# Design review: a minibinder for shikimate kinase

Target, shikimate kinase: MSKRYEKIFLIGMPGCGKTTMGKVLAKELKYNFYDMDDYIEEMSGKTIKEIFSKSEEHFRDLETEACKHLNKKRRSVISTGGGVIKRDENIDIIKENSLVVFINRPVEKIIEDVDINSRPLLQGGKERLYNLYNERIYKYKKAADIEIINEGFIRDTIDSIKREVKGKIKE

Starting binder: MSEEEFGEALIILLMIDSPSLREALLEKAENGDSDIEPFEKFFKENPEYKRAFEIIYEYYKEKKESQ

Computed backbone of the complex, before any changes:
Amino acid sequence: MSKRYEKIFLIGMPGCGKTTMGKVLAKELKYNFYDMDDYIEEMSGKTIKEIFSKSEEHFRDLETEACKHLNKKRRSVISTGGGVIKRDENIDIIKENSLVVFINRPVEKIIEDVDINSRPLLQGGKERLYNLYNERIYKYKKAADIEIINEGFIRDTIDSIKREVKGKIKE
Amino acid sequence: MSEEEFGEALIILLMIDSPSLREALLEKAENGDSDIEPFEKFFKENPEYKRAFEIIYEYYKEKKESQ
């Protein structure tokens, strides 16, 4: 008997479109939407600025705590920060009772989103984004139940997600 | 400050994992707010993001001065 989930966690690189697509997806599925940064602020009573002023590690601790709380939500789409996969504990928590969707936007497409006029960028910035991608791609793929390539229009990507989650989530 | 340097700095700042932190820093740079005290520890831990912020800040400062 296949399990049907009531939660979708969206993971992926910074700039892959998690929050934008997550909001639309949640609306179309008639699910609640949570943004992890917003939830961290609500849960802690502190702004993201205040949290990072203490340390990045403090943010990571609150990120893990948020994973625990959000894992208990029902009928929800959750957009995560790019670094949620950095702690294996977070991966274990979110995979327990959630369908994990990796939104894979190719690095070239992320760069194009910044460069509206397609102007050449300095090689240094391009290389840094590729290095981050290479550093993380294995963990995103390992954590994901579903991988979606976001290389075209947002509508096409949302439709692909809906097709892949069909039959795996509660309606 | 060149458009290429500005574009590269935007890509580097995009790499910040927290969308809310990234947005806060971009707004600060765009508004010409040089008070980085709330971010000093983050920038100490992440000097590449500090440099990107400075490039973006100076870009907008120069743009305002040329108007």
């Amino acid at each position: 008997m296949s399990k049907r989930y009531e939660k979708i966690f969206l993971i992926g690189m910074p700039g892959c479109g998690k929050t934008t697509m997550g909001k639309v997806l949640a609306k179309e599925l008639k699910y609640n939407f949570y943004d992890m940064d917003d939830y961290i602020e609500e849960m802690s009573g502190k702004t993201i600025k205040e949290i990072f002023s203490k340390s990045e590690e403090h943010f990571r601790d609150l990120e893990t705590e948020a994973c625990k709380h959000l894992n208990k939500k029902r009928r929800s789409v959750i957009s995560t920060g790019g670094g949620v996969i950095k702690r294996d504990e977070n991966i274990d928590i979110i995979k327990e009772n959630s369908l994990v969707v990796f939104i894979n936007r190719p690095v070239e497409k992320i760069i194009e989103d910044v460069d509206i006029n397609s102007r050449p960028l300095l090689q240094g910035g391009k290389e840094r984004l590729y290095n981050l991608y290479n550093e993380r791609i294995y963990k995103y793929k390992k954590a994901a139940d579903i991988e979606i390539i976001n290389e075209g229009f947002i509508r096409d990507t949302i439709d692909s997600i809906k097709r892949e989650v069909k039959g795996k989530i509660k309606e | 400050m060149s458009e290429e340097e500005f574009g590269e700095a935007l890509i580097i700042l995009l790499m910040i994992d927290s969308p809310s932190l990234r947005e806060a820093l971009l707004e600060k740079a765009e508004n010409g707010d040089s008070d980085i005290e709330p971010f000093e520890k983050f920038f100490k831990e992440n000097p590449e993001y500090k440099r990107a912020f400075e490039i973006i800040y100076e870009y907008y400062k120069e743009k305002k001065e040329s108007q």

Every structure described here, and every gain, loss or neutral effect, is a computational estimate rather than a measurement.

## Step 1: G7->A

G7, in the binder's first helix, only grazed target V114. The interaction between the target and the G7->A variant was predicted to suffer. No reliable bound structure emerged; there may be too little room here for even a methyl group.

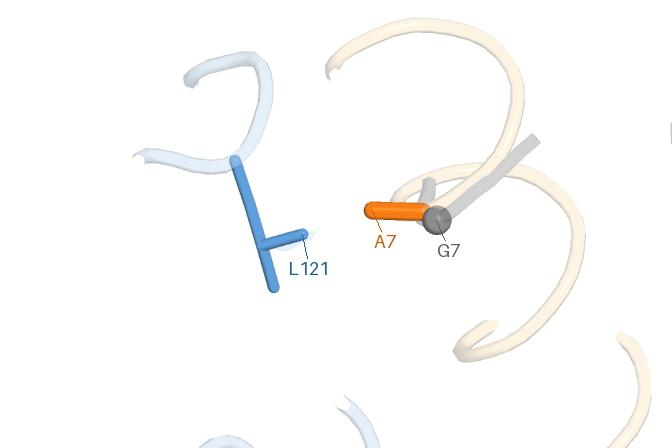
G7->A laid onto the earlier pose near target L121, with the old side chain gray, the new one orange and target residues blue. Each close-up shows one of several predicted models, with close polar atoms joined by dashes; the description keeps to bonds found in a majority of the models.

## Step 2: I11->V + P19->S + F39->L + E48->L

Binder I11 lay against target I111, V114, L121, G125 and L129, and F39 against target K49. Binder P19 skimmed target D37 and G81, and E48 skimmed target R128. Per the model, this set probably left affinity about the same.

The shorter V11 lost target I111 and L121, while L39 kept K49. The binder also gained a backbone hydrogen bond from S19 to target D37, and contacts from L48 to target R128 and L14 to target I110. Gains may have offset losses. The set was not kept.

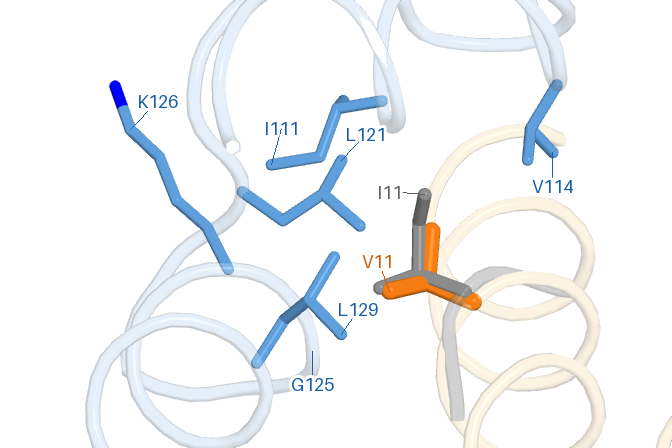
I11->V with target I111, V114, L121, G125 and L129.

## Step 3: G7->E + L14->E + L21->F + F39->L

Binder G7 grazed target V114, and L14 lightly touched target P14, G15, I110 and V114. L21, in helix 2, rested on target I48 and F52, and F39 on target K49. Put simply, these substitutions were expected to make the binder stick far less tightly.

The variant could not be placed dependably. New charges beside nonpolar surface or crowding by F21 could be responsible, but neither was isolated.

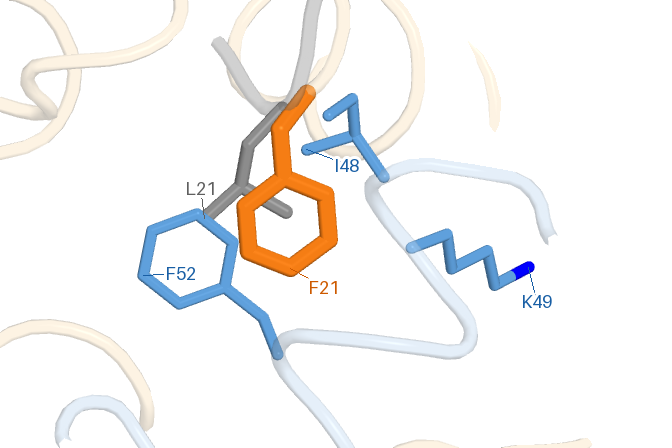
L21->F with target I48, K49 and F52.

## Step 4: I12->E + D17->S + S20->N + P38->T

Binder D17, in the loop after helix 1, formed salt bridges with target R60 and R136 and hydrogen bonds with the backbone of G82 and G83. Binder S20 hydrogen-bonded to target D37 and touched I48, I12 leaned on target R128, and P38 brushed target K49 and S53. The predicted interaction suffered badly.

The binding mode became uncertain. Losing the aspartate's charge between two arginines is a plausible cause, though the other substitutions may have contributed.

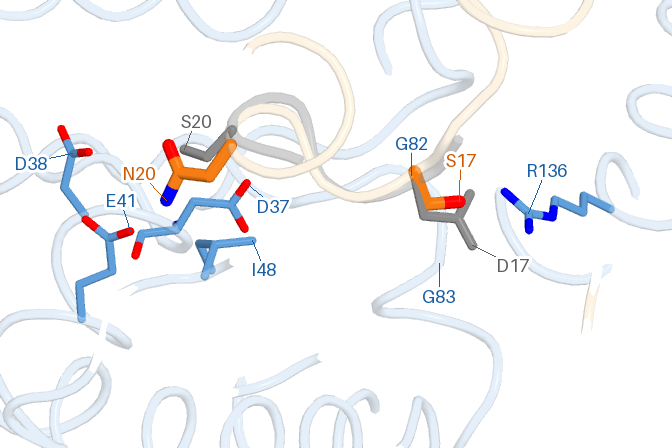
D17->S and S20->N laid onto the earlier pose, with target D37, I48, G82, G83 and R136.

## Step 5: M15->S

M15, in helix 1, nestled against target R128, L129 and L132. Per the model, M15->S probably lowered affinity sharply. No trustworthy complex was obtained. Small, polar serine presumably could not cover the leucines and the arginine's aliphatic stem as methionine had.

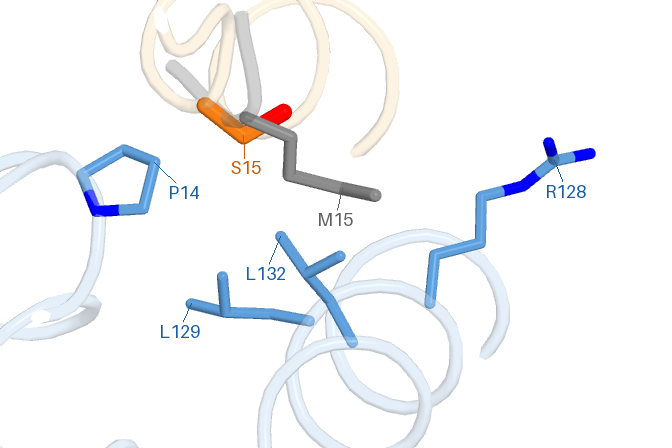
M15->S laid onto the earlier pose, with target P14, R128, L129 and L132.

## Step 6: L21->V

Binder L21 sat against target I48 and F52. Put simply, L21->V made the binder stick much less tightly in the prediction, which offered no convincing placement. Valine is also hydrophobic, but it is shorter and branches next to the backbone, so it probably fitted this patch poorly.

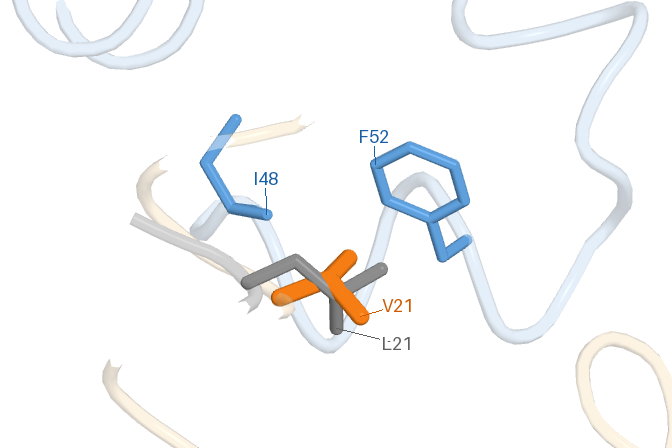
L21->V laid onto the earlier pose, with target I48 and F52.

## Step 7: L14->F

L14, in helix 1, made only glancing contact with target P14, G15, I110 and V114. The modelled interaction with the L14->F variant suffered. Its position on the target was unresolved; a rigid aromatic ring may have been too bulky here.

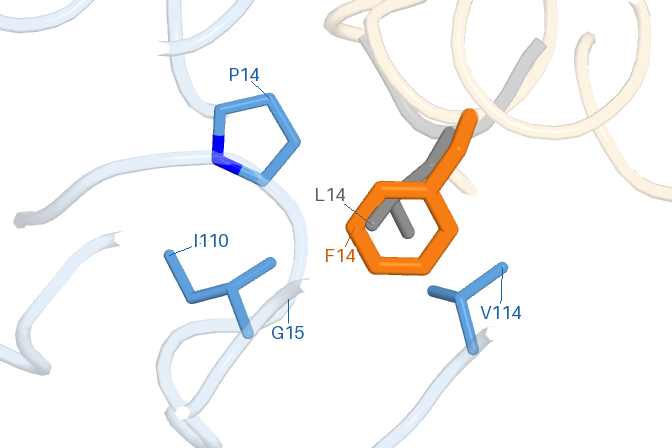
L14->F with target P14, G15, I110 and V114.

## Step 8: L14->Q

The same loosely engaged leucine became glutamine. Per the model, L14->Q probably boosted affinity. Q14 settled against target V114. A flexible, neutral, polar side chain may suit this spot better than leucine or phenylalanine, although that contact hardly explains the gain. This variant became the current lead.

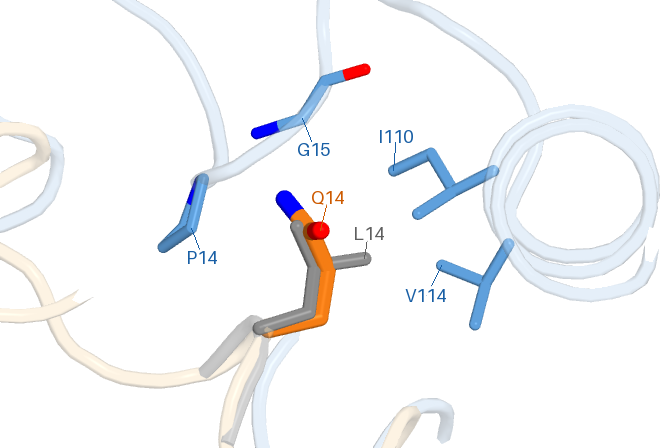
L14->Q with target P14, G15, I110 and V114.

## Step 9: E4->V + G7->Y + L10->V + S18->I

In the current lead, E4 brushed target L122, G7 had no lasting contact, and L10 lay on target V114. Binder S18, in the loop, hydrogen-bonded to target D37 and touched F52 and F59. Put simply, the set was predicted to loosen binding greatly.

No credible arrangement was found. Isoleucine cannot supply serine's side-chain hydrogen bond, and tyrosine adds bulk where alanine had already fared poorly, but the individual effects are unknown.

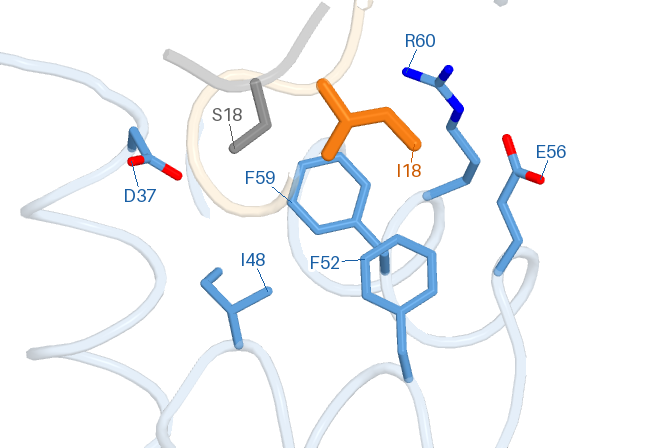
S18->I with target D37, I48, F52, E56, F59 and R60.

## Step 10: E45->L

E45, in helix 3, hydrogen-bonded to the backbone of target E56 while sitting near that residue's like charge. The computed interaction suffered heavily.

L45 made no persistent contact, and binder K41 lost its contact with target S55. In this background, the hydrogen bond may have been worth more than relief from repulsion.

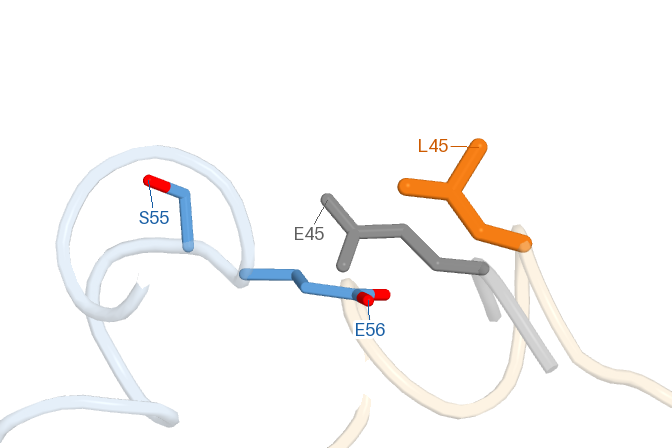
E45->L with target S55 and E56.

## Step 11: E3->K + S20->K + A24->L + N46->H

In the current lead, E3 formed a salt bridge with target R119, and S20 hydrogen-bonded to target D37 and touched I48. Binder A24 had no regular partner, and N46 hydrogen-bonded to target E56. Per the model, the combination probably raised affinity.

K20 kept the backbone hydrogen bond to target D37 and the I48 contact, and added salt bridges with D38 and E41. L24 reached target K49, and H46 retained the bond to target E56. K3 lost its partner, and binder D17 now lay near the like charge of target E56.

Lysine facing an acidic patch is an appealing explanation, but no substitution was tested alone. All four were carried into the current lead.

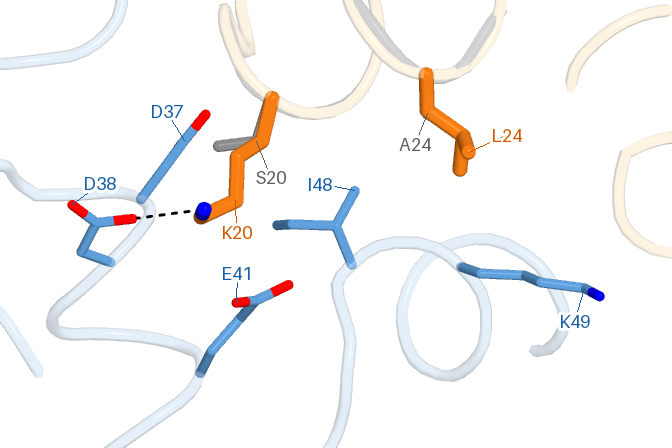
S20->K and A24->L with target D37, D38, E41, I48 and K49.

## Step 12: E4->K

E4, near the binder's N-terminus, now rested on target P120. Put simply, E4->K left the binder sticking about as before in the model. K4 only skimmed target L121, suggesting that charge matters little at this peripheral position. It was not adopted.

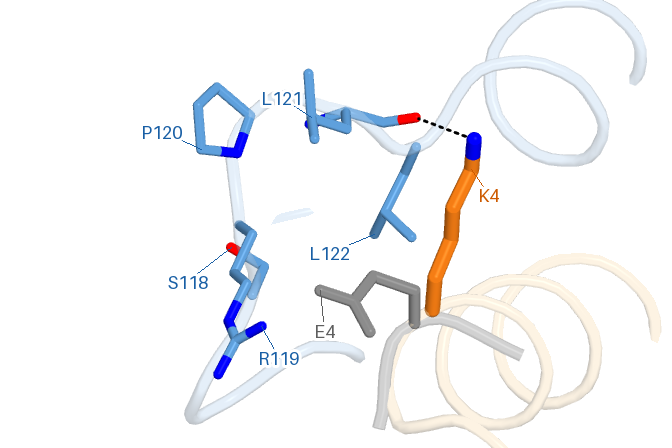
E4->K with target S118, R119, P120, L121 and L122.

## Step 13: L21->I

Binder L21 still lay against target I48 and F52. The interaction with the L21->I variant was predicted to suffer severely.

I21 kept both partners, and Q14 gained target I110, but binder S18 lost target F59 and binder F39 lost target K49. Isoleucine branches next to the backbone, like valine, and may have disturbed the seating of nearby residues.

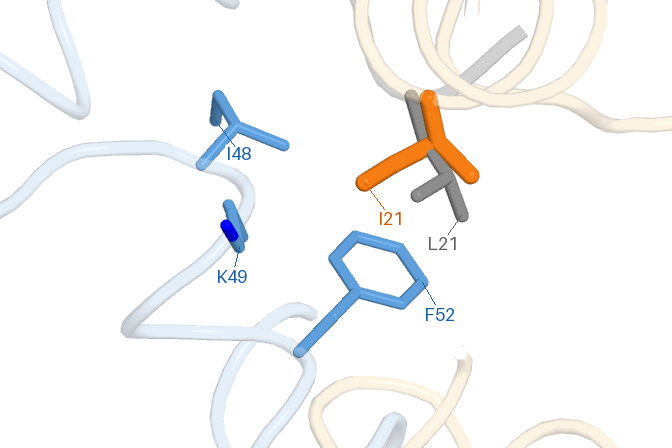
L21->I with target I48, K49 and F52.

## Step 14: F42->N

F42, in helix 3, pressed against target F52 and E56. Per the model, F42->N probably cut affinity steeply. N42 scarcely reached target F52, and binder L21 lost target I48. The aromatic ring likely both covered the target's F52 and supported the surrounding hydrophobic cluster.

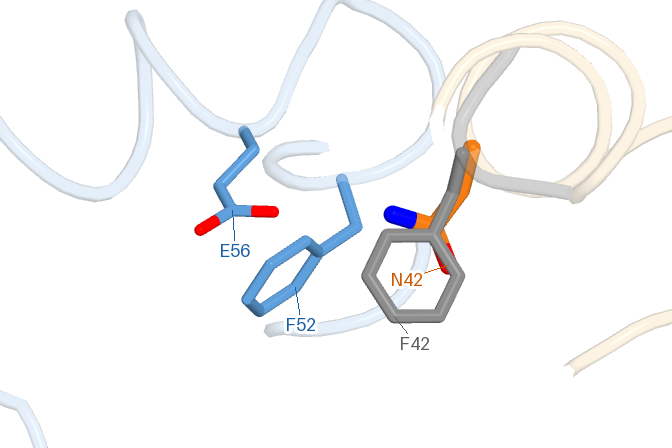
F42->N with target F52 and E56.

## Step 15: L21->E

Here the leucine facing target I48 and F52 became glutamate. Put simply, L21->E was expected to make the binder hold on far less tightly. No dependable complex formed in the model, probably because burying a carboxylate against nonpolar side chains is costly.

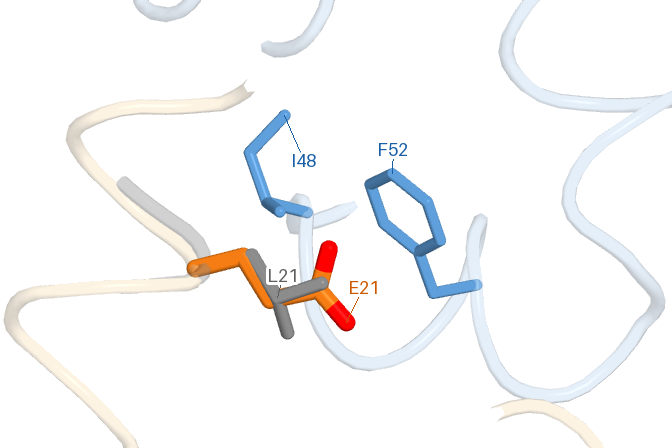
L21->E with target I48 and F52.

## Step 16: S66->A

S66, near the end of the binder's fourth helix, had no sustained target contact. The predicted interaction was essentially unaffected. A66 also stayed clear of the target, which likely explains the result, and it was not retained.

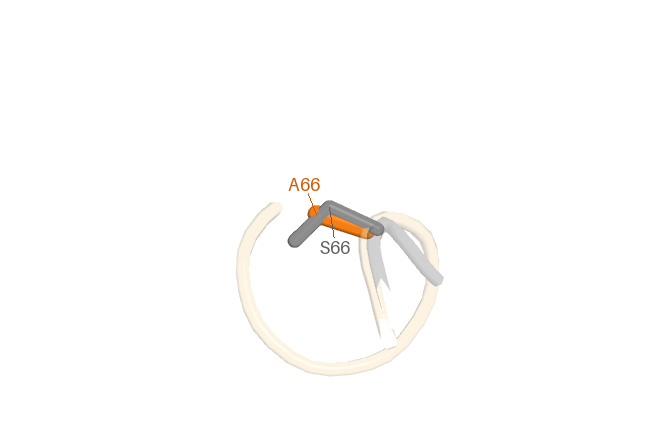
S66->A, with no target residue close enough to be drawn.

## Step 17: E45->L

In the current lead, E45 still sat near the like charge of target E56 but no longer hydrogen-bonded to its backbone. Per the model, E45->L probably boosted affinity.

L45 lightly touched target E56, and binder D17 no longer lay close to that residue's charge. Unlike in step 10, there was no hydrogen bond to sacrifice, so removing the repulsion may have been a net gain. The substitution was kept.

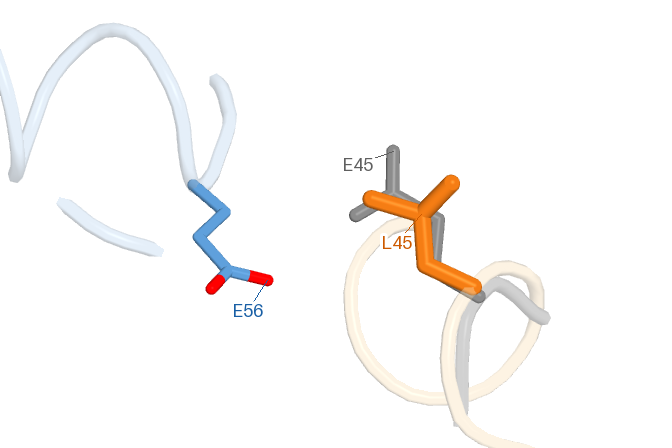
E45->L with target E56.

## What the predictions favor

The best design overall combined E3->K + L14->Q + S20->K + A24->L + E45->L + N46->H. It was predicted to bind far better than the starting binder, with a confidently modelled interface.

Final binder: MSKEEFGEALIILQMIDSPKLRELLLEKAENGDSDIEPFEKFFKLHPEYKRAFEIIYEYYKEKKESQ

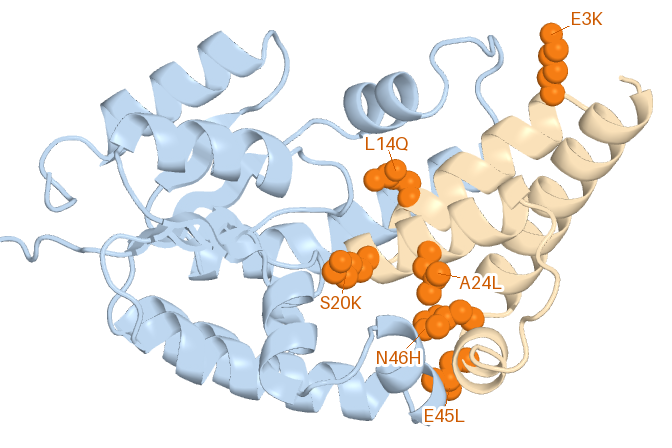
The final complex, with the target pale blue, the binder pale orange and side chains that differ from the start as orange spheres.

The predictions favor two hydrophobic anchors. Binder L21 and F42 covered the target's I48 and F52 patch, while M15, alongside L10, I11 and I12, covered the surface formed by target I111, V114, R128, L129 and L132. Position 21 appeared to need leucine's particular shape.

Between these anchors, the modelled interface favors matched polar groups: D17 for target R60, R136 and the G82 and G83 backbone, S18 for target D37, and K20 for target D38 and E41. Their evidence came from contacts and combined substitutions only. Glutamine was preferred at binder position 14, while positions 4 and 66 tolerated the changes tried.

The predictions argue against enlarging G7, placing an aromatic ring at 14, putting small polar residues at 15 or 42, and using beta-branched or acidic residues at 21. Near target E56, they favored replacing the binder's glutamate with leucine only once its hydrogen bond was gone, so that choice depends on the surrounding design.